Engineer: The target is thymidylate kinase from Bacillales, with this sequence: MSYSKGLFVTLEGGEGSGKTTLALKMKETLEKEGFEVVLTREPGGVKVAEDIRGVIMSGEMDATTQAFLFAAARREHLVKKVIPALERGAIVICDRFVHSSLVYQGVVGGLGVKKVFAINEQAIDGKMPDLTLYMDIKPEDGLSRIQADAGREVNHFDQKPLSYHEKIREGYQLIPTFYPEHPYVTIDASQAPNTVYQDAMKVMADLIKKELAS

The starting minibinder is: MTKKEYVKLIISDPFFEYFGFGTDEDIEKSAKLVFEMYFGDEFLEEGIFESFEDFLELFREYLKR

Modelled complex:
């Protein structure tokens, strides 16, 4: 039952970093090894969080309002889906979590990392991931992947200048300096998908071994 | 929101097709993962979707053409 505490793993990265593809393959592998795996994402994953996501997507808003909405969606998602899964011993793989808000709202949005962190402290109530995998790729390469895979739908992403995406990447590279004790592992997402998967699973296997020994 | 609005919200995400949906044989597996990832059991328990199959029908409809 100590192994019934579960493992909370988050995936972070800019657009085109391959987080969802990686999450799917990790889920398949871990399930074959006998683990229960819950794959989820933010914002969303439960009804109230999806409703909040709908509000976020509906139009322009004050940057601080947006930060609160993301945090509120995060709180509901944690309480209703993530924490219950962890309590039954599942591995939760979550595409985006608190670090996304620190980067998108804190760094790029200009609110400041500490301000956004303070908002999110109330939402997460001490619940941090056991491991964060940061999927690092140059923005131009990530955007090229989106164009190649999604076709004409990628025009929506082309409205943001490259400098915006470069700031996102810089933000993710800065995050460990704010939380040096949090397990935050960079994965080179420019590699072939199978190599990216192997690198991520090595880190994941080390985490699983560590938690089983404790 | 309605079940159609929820499905539209996730499918309108420009990265949604990046999920790698395969042939029709694979679409149900992909739909299960998408449902788990975006919605979860709450959407069945609250009756927004009557069943996973109810979601799957909309999912196929919006992705096919």
């Amino acid at each position: 039952m100590s192994y019934s505490k579960g493992l909370f793993v988050t995936l972070e990265g800019g657009e085109g970093s391959g987080k969802t593809t990686l999450a799917l393959k990790m889920k398949e592998t871990l399930e074959k090894e006998g683990f229960e795996v819950v794959l989820t994402r933010e914002p969303g994953g439960v009804k109230v969080a999806e409703d909040i996501r709908g509000v976020i997507m509906s139009g322009e808003m004050d940057a601080t309002t947006q930060a609160f909405l993301f945090a509120a969606a995060r709180r509901e998602h944690l309480v209703k889906k993530v924490i219950p899964a962890l309590e039954r011993g599942a591995i939760v793989i979550c595409d985006r979590f608190v670090h996304s808000s620190l980067v998108y709202q804190g760094v790029v949005g200009g609110l400041g990392v500490k301000k956004v962190f303070a908002i999110n402290e109330q939402a997460i109530d001490g619940k941090m991931p056991d491991l964060t995998l940061y999927m690092d790729i140059k923005p131009e390469d990530g955007l090229s992947r989106i164009q190649a895979d999604a076709g004409r739908e990628v025009n929506h992403f082309d409205q943001k200048p490259l400098s915006y995406h470069e700031k996102i990447r810089e933000g993710y590279q800065l995050i460990p300096t704010f939380y040096p004790e949090h397990p935050y592992v960079t994965i080179d997402a420019s590699q072939a998908p199978n190599t990216v998967y192997q690198d991520a699973m090595k880190v994941m296997a080390d985490l699983i071994k560590k938690e089983l020994a404790s | 929101m309605t079940k159609k609005e929820y499905v539209k919200l996730i499918i309108s995400d420009p990265f949604f097709e990046y999920f790698g949906f395969g042939t029709d044989e694979d679409i149900e597996k992909s739909a299960k993962l998408v449902f788990e990832m975006y919605f979860g059991d709450e959407f069945l328990e609250e009756g927004i979707f009557e069943s996973f199959e109810d979601f799957l029908e909309l999912f196929r409809e919006y992705l096919k053409r």

Analyst: All structures and effects discussed here come from computation, and none is measured by experiment.

Engineer: The first step is E42L. Binder Glu42 lies against target Lys47, hydrogen-bonds to its backbone and forms a salt bridge with target Lys80. What does leucine do?

Analyst: The predicted effect is negative, so the starting design remains the parent. The variant has no reliable pose, but a leucine side chain can make neither polar interaction, which probably explains the loss.

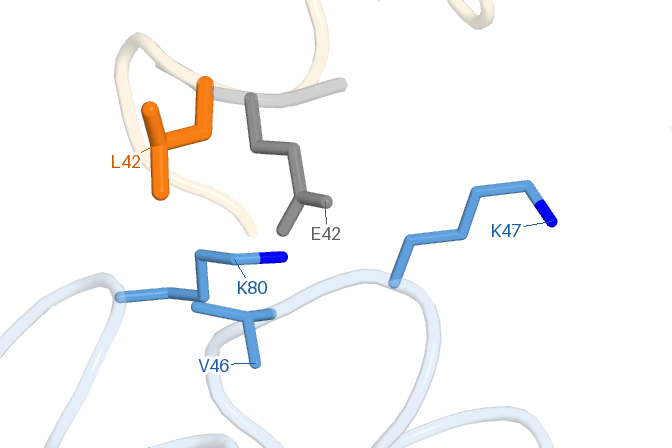
E42L beside target Val46, Lys47 and Lys80, with the old side chain gray, the new one orange and target residues blue. Here and below, any dashes link polar atoms that lie close in one sampled model; only those that persist from model to model count as bonds in the text.

Engineer: What about M37E/E46D? Binder Met37 rests on target Leu39, Thr40 and Arg41, while binder Glu46 only grazes target Lys47.

Analyst: Predicted affinity is lower, and the parent stays. The binder cannot be placed with confidence. A charged group may fit poorly where methionine covers the target's strand, though the two substitutions cannot be separated.

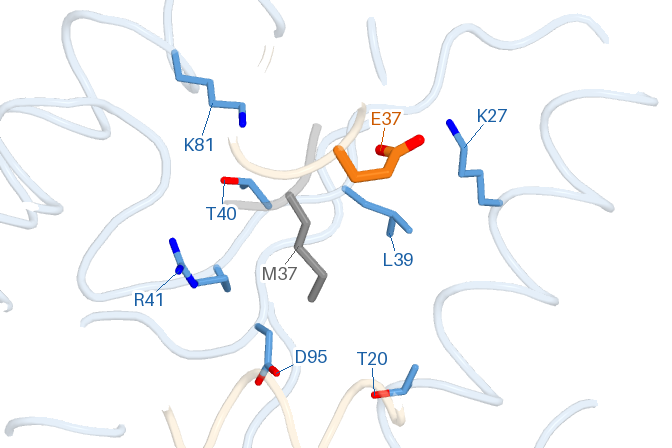
M37E with target residues including Leu39, Thr40, Arg41 and Lys81.

Engineer: S12N changes a serine in the binder's first helix that has no lasting contact with the target. Does it matter?

Analyst: Predicted affinity is essentially unchanged, so serine stays. Asn12 finds no steady partner either, consistent with a mild polar exchange at a position doing little in this parent.

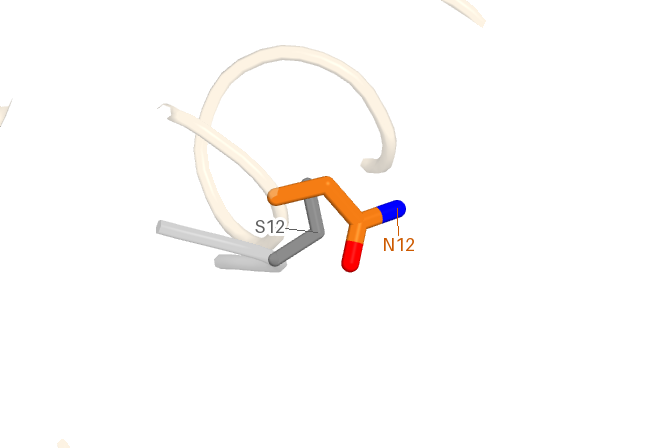
S12N, with no target residue near enough to be drawn.

Engineer: F19L alters a binder loop residue that sits against target Thr20. How does it fare?

Analyst: The predicted effect is neutral, and it is not adopted. Leu19 still meets Thr20, although binder Tyr18 loses contact with target Asp149. A smaller hydrophobic side chain seems adequate in this setting.

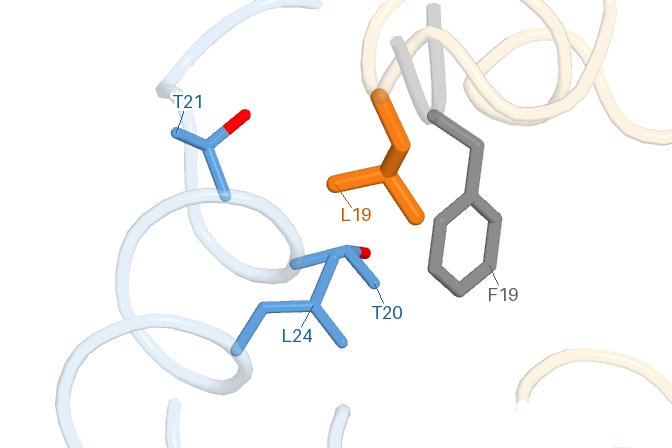
F19L beside target Thr20, Thr21 and Leu24.

Engineer: In L33F/E42H, binder Leu33 starts against target Leu24 and Lys27, and binder Glu42 has its links to target Lys47 and Lys80. What happens?

Analyst: The pair is expected to reduce affinity and is dropped. No dependable pose emerges. Losing the acid at position 42 would fit the E42L result, but phenylalanine might also crowd the target's helix.

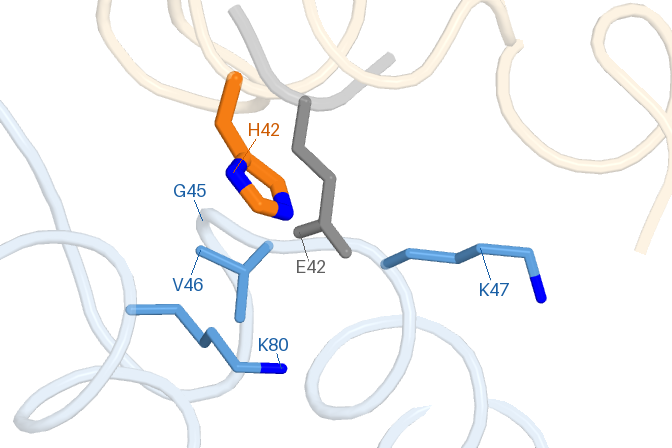
E42H near target Gly45, Val46, Lys47 and Lys80.

Engineer: And F43E? Phe43, in the binder's third helix, contacts target Val46, Lys47 and Glu50.

Analyst: That is a predicted loss, so Phe43 stays. The binding geometry is uncertain. Glutamate presumably gives up the ring's broad packing surface and may be repelled by target Glu50, despite the nearby lysine.

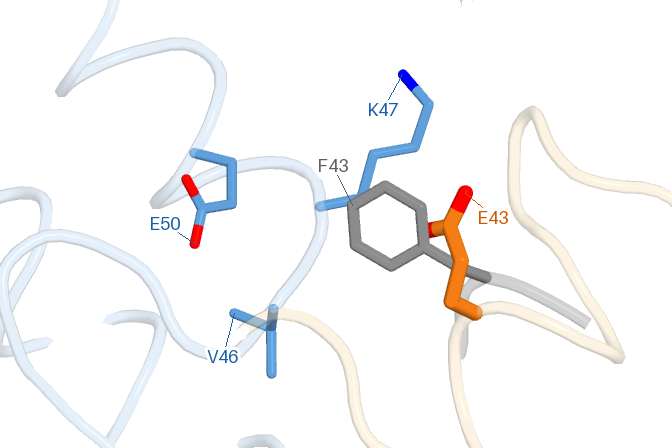
F43E beside target Val46, Lys47 and Glu50.

Engineer: F15N replaces a binder loop phenylalanine that touches target Glu15, Ile146 and Phe157. What is the result?

Analyst: Predicted affinity is higher, and this becomes the parent. Binder Asn15 hydrogen-bonds to target Arg96. Binder Tyr38 gains a hydrogen bond to target Arg41, while binder Tyr18 loses its contact with target Asp149. This part of the target is rich in charged groups, so a small amide that donates and accepts hydrogen bonds plausibly suits it better than a ring.

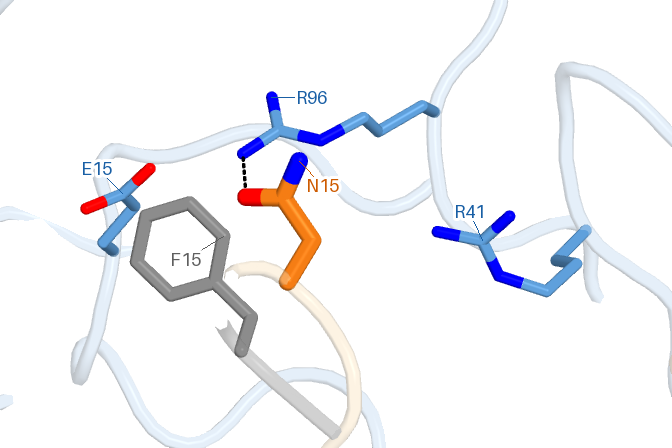
F15N with target Glu15, Arg41 and Arg96, the old binder overlaid on the new pose.

Engineer: How about I11M/F19L? Binder Ile11 has no stable target contact, and binder Phe19 now lies against target Thr20 and Thr21.

Analyst: The predicted effect is negative, and neither is kept. Met11 makes no steady contact, and Leu19 retains Thr20 but not Thr21. That reduced packing could matter, but F19L was neutral in the earlier parent, so methionine may be responsible instead.

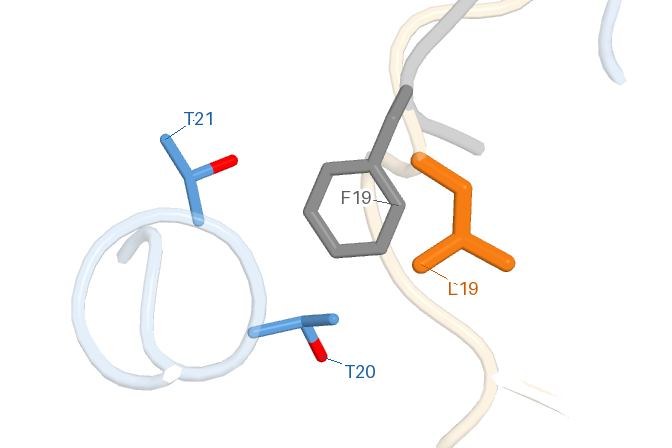
F19L next to target Thr20 and Thr21.

Engineer: L9V/F19L pairs the same loop substitution with one in the first helix. Binder Leu9 contacts target Arg53, Gly54 and Met57, and its backbone hydrogen-bonds to Arg53. What follows?

Analyst: A predicted loss, leaving the parent in place. Val9 keeps both interactions with Arg53 but misses Gly54 and Met57, while Leu19 touches target Thr20 and Leu24. The hydrogen bond from binder Tyr38 to target Arg41 also disappears. Valine may be too short here, and its branching is less favorable in a helix, although its effect is not isolated.

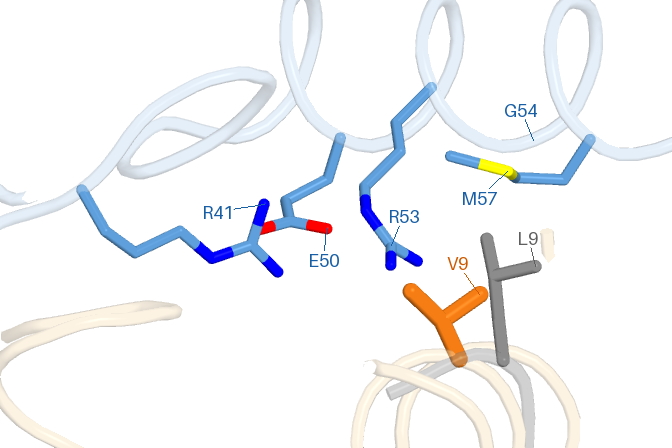
L9V with target residues including Arg53, Gly54 and Met57.

Engineer: I10A shortens a binder side chain that only brushes target Glu50 and Arg53. What does that do?

Analyst: It is expected to enhance affinity and is carried forward. Ala10 hardly reaches Arg53, but binder Asp13 now packs against that arginine, and binder Asn15 adds hydrogen bonds to target Lys19 and Asp95. Some packing on target Gly54 and Glu50 is lost. Removing bulk may let the neighboring loop settle closer to its polar partners.

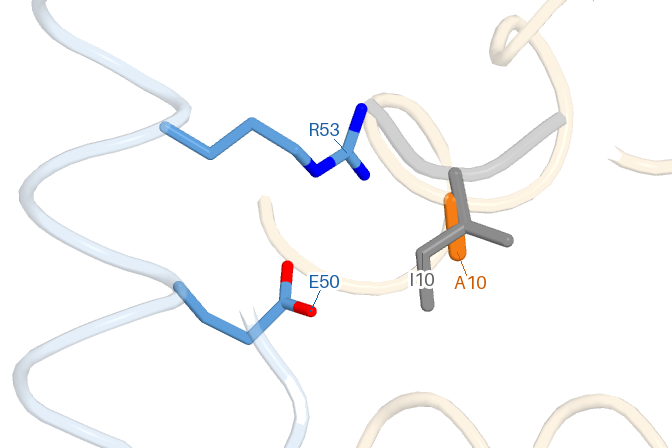
I10A beside target Glu50 and Arg53.

Engineer: I11V/V34I changes residues in the binder's first and second helices, neither in steady contact with the target. Is there an effect?

Analyst: The predicted effect is positive, and both join the parent. Neither new residue engages the target consistently, though binder Phe19 gains contact with target Leu24. The contacts do not really explain the result; an adjustment within the binder is one possibility.

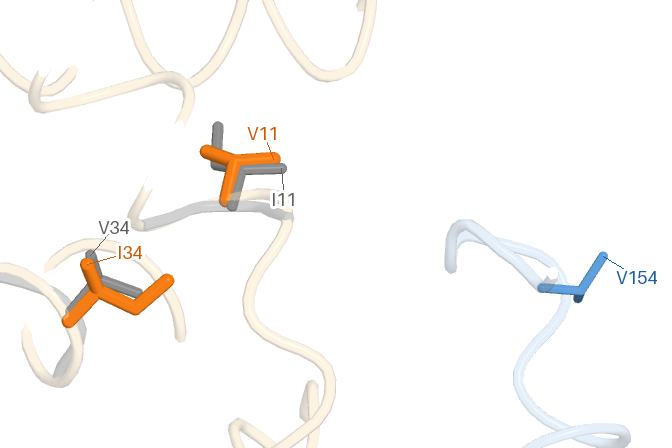
I11V/V34I, with target Val154 drawn.

Engineer: What of L9R/P14V? Binder Leu9 has its backbone bond to target Arg53 and rests on target Met57. Binder Pro14 touches target Glu15 and His156.

Analyst: Predicted affinity is far lower, so the parent stands. Arg9 forms a salt bridge with target Glu50 and bonds to its backbone, while Val14 has no steady partner. The binder shifts, and its Asn15 loses the bonds to target Lys19 and Asp95. Either arginine's new pairing or the loss of proline's rigidity could displace the loop, at a cost the salt bridge apparently cannot repay.

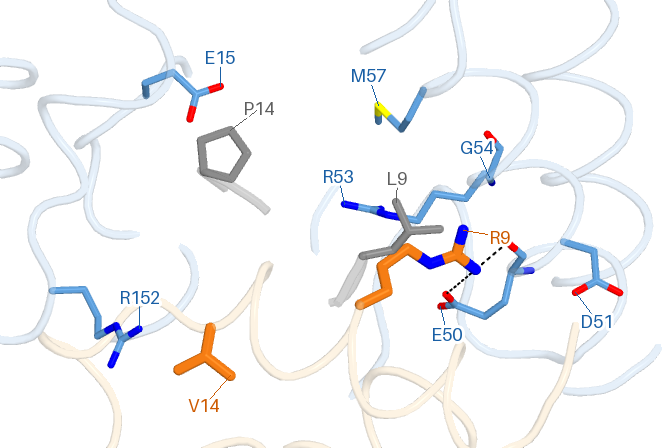
L9R/P14V with target residues including Glu15, Glu50, Arg53 and Met57.

Engineer: F21D/Y62E exchanges two aromatics for acids. Binder Phe21 lies against target Gly151, and binder Tyr62 has no regular contact. How does it compare?

Analyst: It gives a predicted gain and becomes the parent. Asp21 has no steady contact, and Glu62 just grazes target Val154. Binder Tyr18 regains target Asp149, and a backbone hydrogen bond to target Lys81 passes from binder Glu36 to Met37. The benefit may be indirect, since the new side chains' contacts do not explain it, and neither substitution can be credited alone.

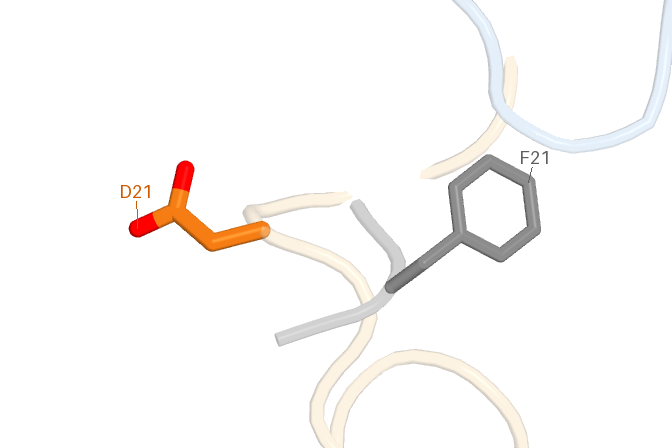
F21D, with the old binder overlaid on the new pose and no target residue close enough to show.

Engineer: Next is Y18N/E46Y. Binder Tyr18 packs against target Asp149 and bonds to it through the binder's backbone, while binder Glu46 skims target Lys47. What is predicted?

Analyst: A large predicted loss, and both are discarded. Asn18 only brushes target Thr21 and Asp149, although Tyr46 now lies against Lys47. Binder Glu17 also loses its hydrogen bonds with target Thr20. Tyr18 may brace that stretch of loop, though the paired change leaves the cause open.

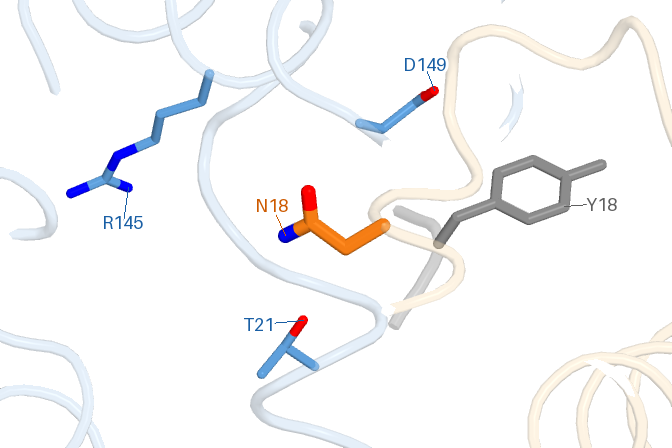
Y18N near target Thr21, Arg145 and Asp149.

Engineer: Consider E17K/F43Y. Binder Glu17 nestles against target Gly16, Gly18 and Thr20 and hydrogen-bonds to the target backbone from Ser17 through Thr20. Binder Phe43 contacts target Lys47 and Glu50. What happens?

Analyst: This is expected to reduce affinity sharply, and the parent is retained. There is no trustworthy pose to inspect. Backbone amides in a glycine-rich loop often cradle a negative group, so lysine is probably a poor replacement for glutamate. The added hydroxyl at position 43 could contribute too.

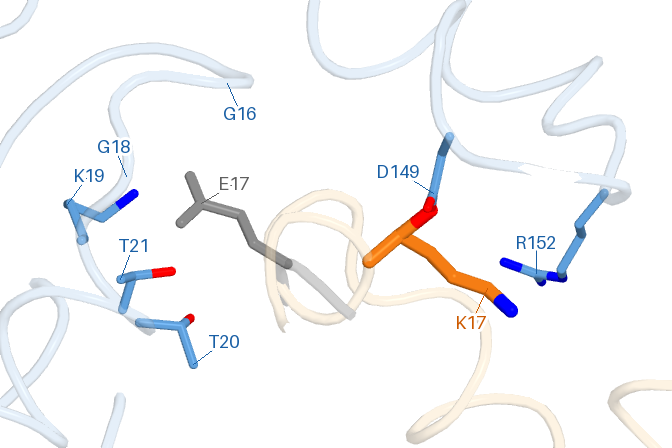
E17K with target residues including Gly16, Gly18, Lys19 and Thr20.

Engineer: And L9V/L63E? Binder Leu9 still engages target Arg53 and Met57, while binder Leu63 lightly touches target Gly151.

Analyst: The predicted effect is strongly negative, so neither carries forward. Val9 loses Met57 and the backbone bond, only grazing Arg53. Glu63 remains marginal at Gly151, and binder Glu17 rearranges its contacts. Every replacement of Leu9 so far loses Met57 and accompanies a predicted loss, which suggests leucine's reach matters, though each comes with a second substitution.

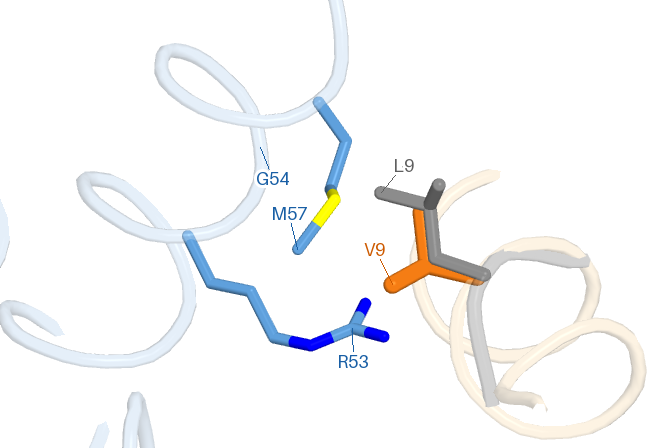
L9V beside target Arg53, Gly54 and Met57.

Engineer: What about S12E/E62D? The backbone of binder Ser12 now hydrogen-bonds to target Asn155, and binder Glu62 grazes target Val154.

Analyst: Predicted affinity is about the same, and the parent stays. Glu12 lacks that bond and brushes target Arg152 and Phe157, while Asp62 has no steady contact. Binder Leu63 gains packing on Arg152 as binder Leu9 loses target Met57. These changes may offset one another, so losing Met57 is not always decisive.

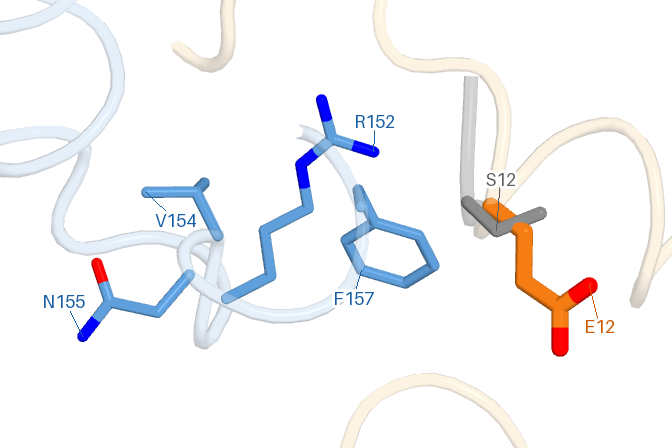
S12E near target Arg152, Val154, Asn155 and Phe157.

Engineer: Y38Q replaces a tyrosine in the binder's second helix that rests on target Arg41. How does glutamine do?

Analyst: Predicted affinity is lower, so tyrosine stays. Gln38 both touches and hydrogen-bonds to target Arg41 and Glu50. However, binder Asn15 loses its bonds to target Lys19 and Asp95, and binder Glu17 loses its bond to the Lys19 backbone. The new local bonds seem to come at the expense of the loop's fit.

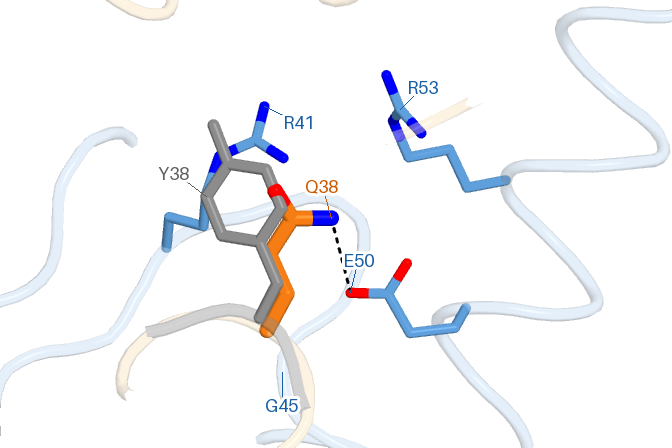
Y38Q beside target Arg41, Gly45, Glu50 and Arg53.

Engineer: Which design is best overall?

Analyst: The one carrying I10A/I11V/F15N/F21D/V34I/Y62E. Its predicted affinity is far higher than the starting design's, and its interface is modelled with confidence. Its sequence is: MTKKEYVKLAVSDPNFEYFGDGTDEDIEKSAKLIFEMYFGDEFLEEGIFESFEDFLELFREELKR

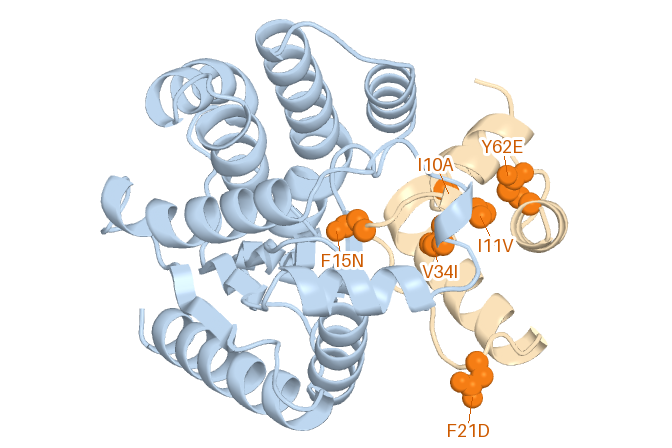
The whole final complex, with the target pale blue, the binder pale orange and side chains that differ from the start as orange spheres.

Engineer: What does this target want from a binder?

Analyst: The predictions favor a loop with well-placed polar side chains. Binder Asp13 pairs with target Arg41 and Arg53, binder Asn15 bonds to target Lys19, Asp95 and Arg96, and binder Glu17 meets the target backbone from Ser17 to Thr20. Beside them, they favor an aromatic Tyr18 against target Asp149, a hydrophobic residue at 19 near target Leu24, and a small side chain at 10.

Around that loop, the favored design packs larger side chains onto the target: Leu9 on target Met57, Met37 on the target strand from Leu39 to Arg41, Tyr38 on target Arg41, and Phe43 on target Lys47 and Glu50. Glutamate is preferred at binder position 42, where it bonds to the Lys47 backbone.

Single substitutions argue against leucine at 42, glutamate at 43 and glutamine at 38. Paired ones suggest, less directly, avoiding a positive charge at 17, an acid at 37, a small polar residue at 18, and a shorter or charged residue at 9. A new salt bridge or hydrogen bond is not expected to help if it costs the loop its own hydrogen bonds.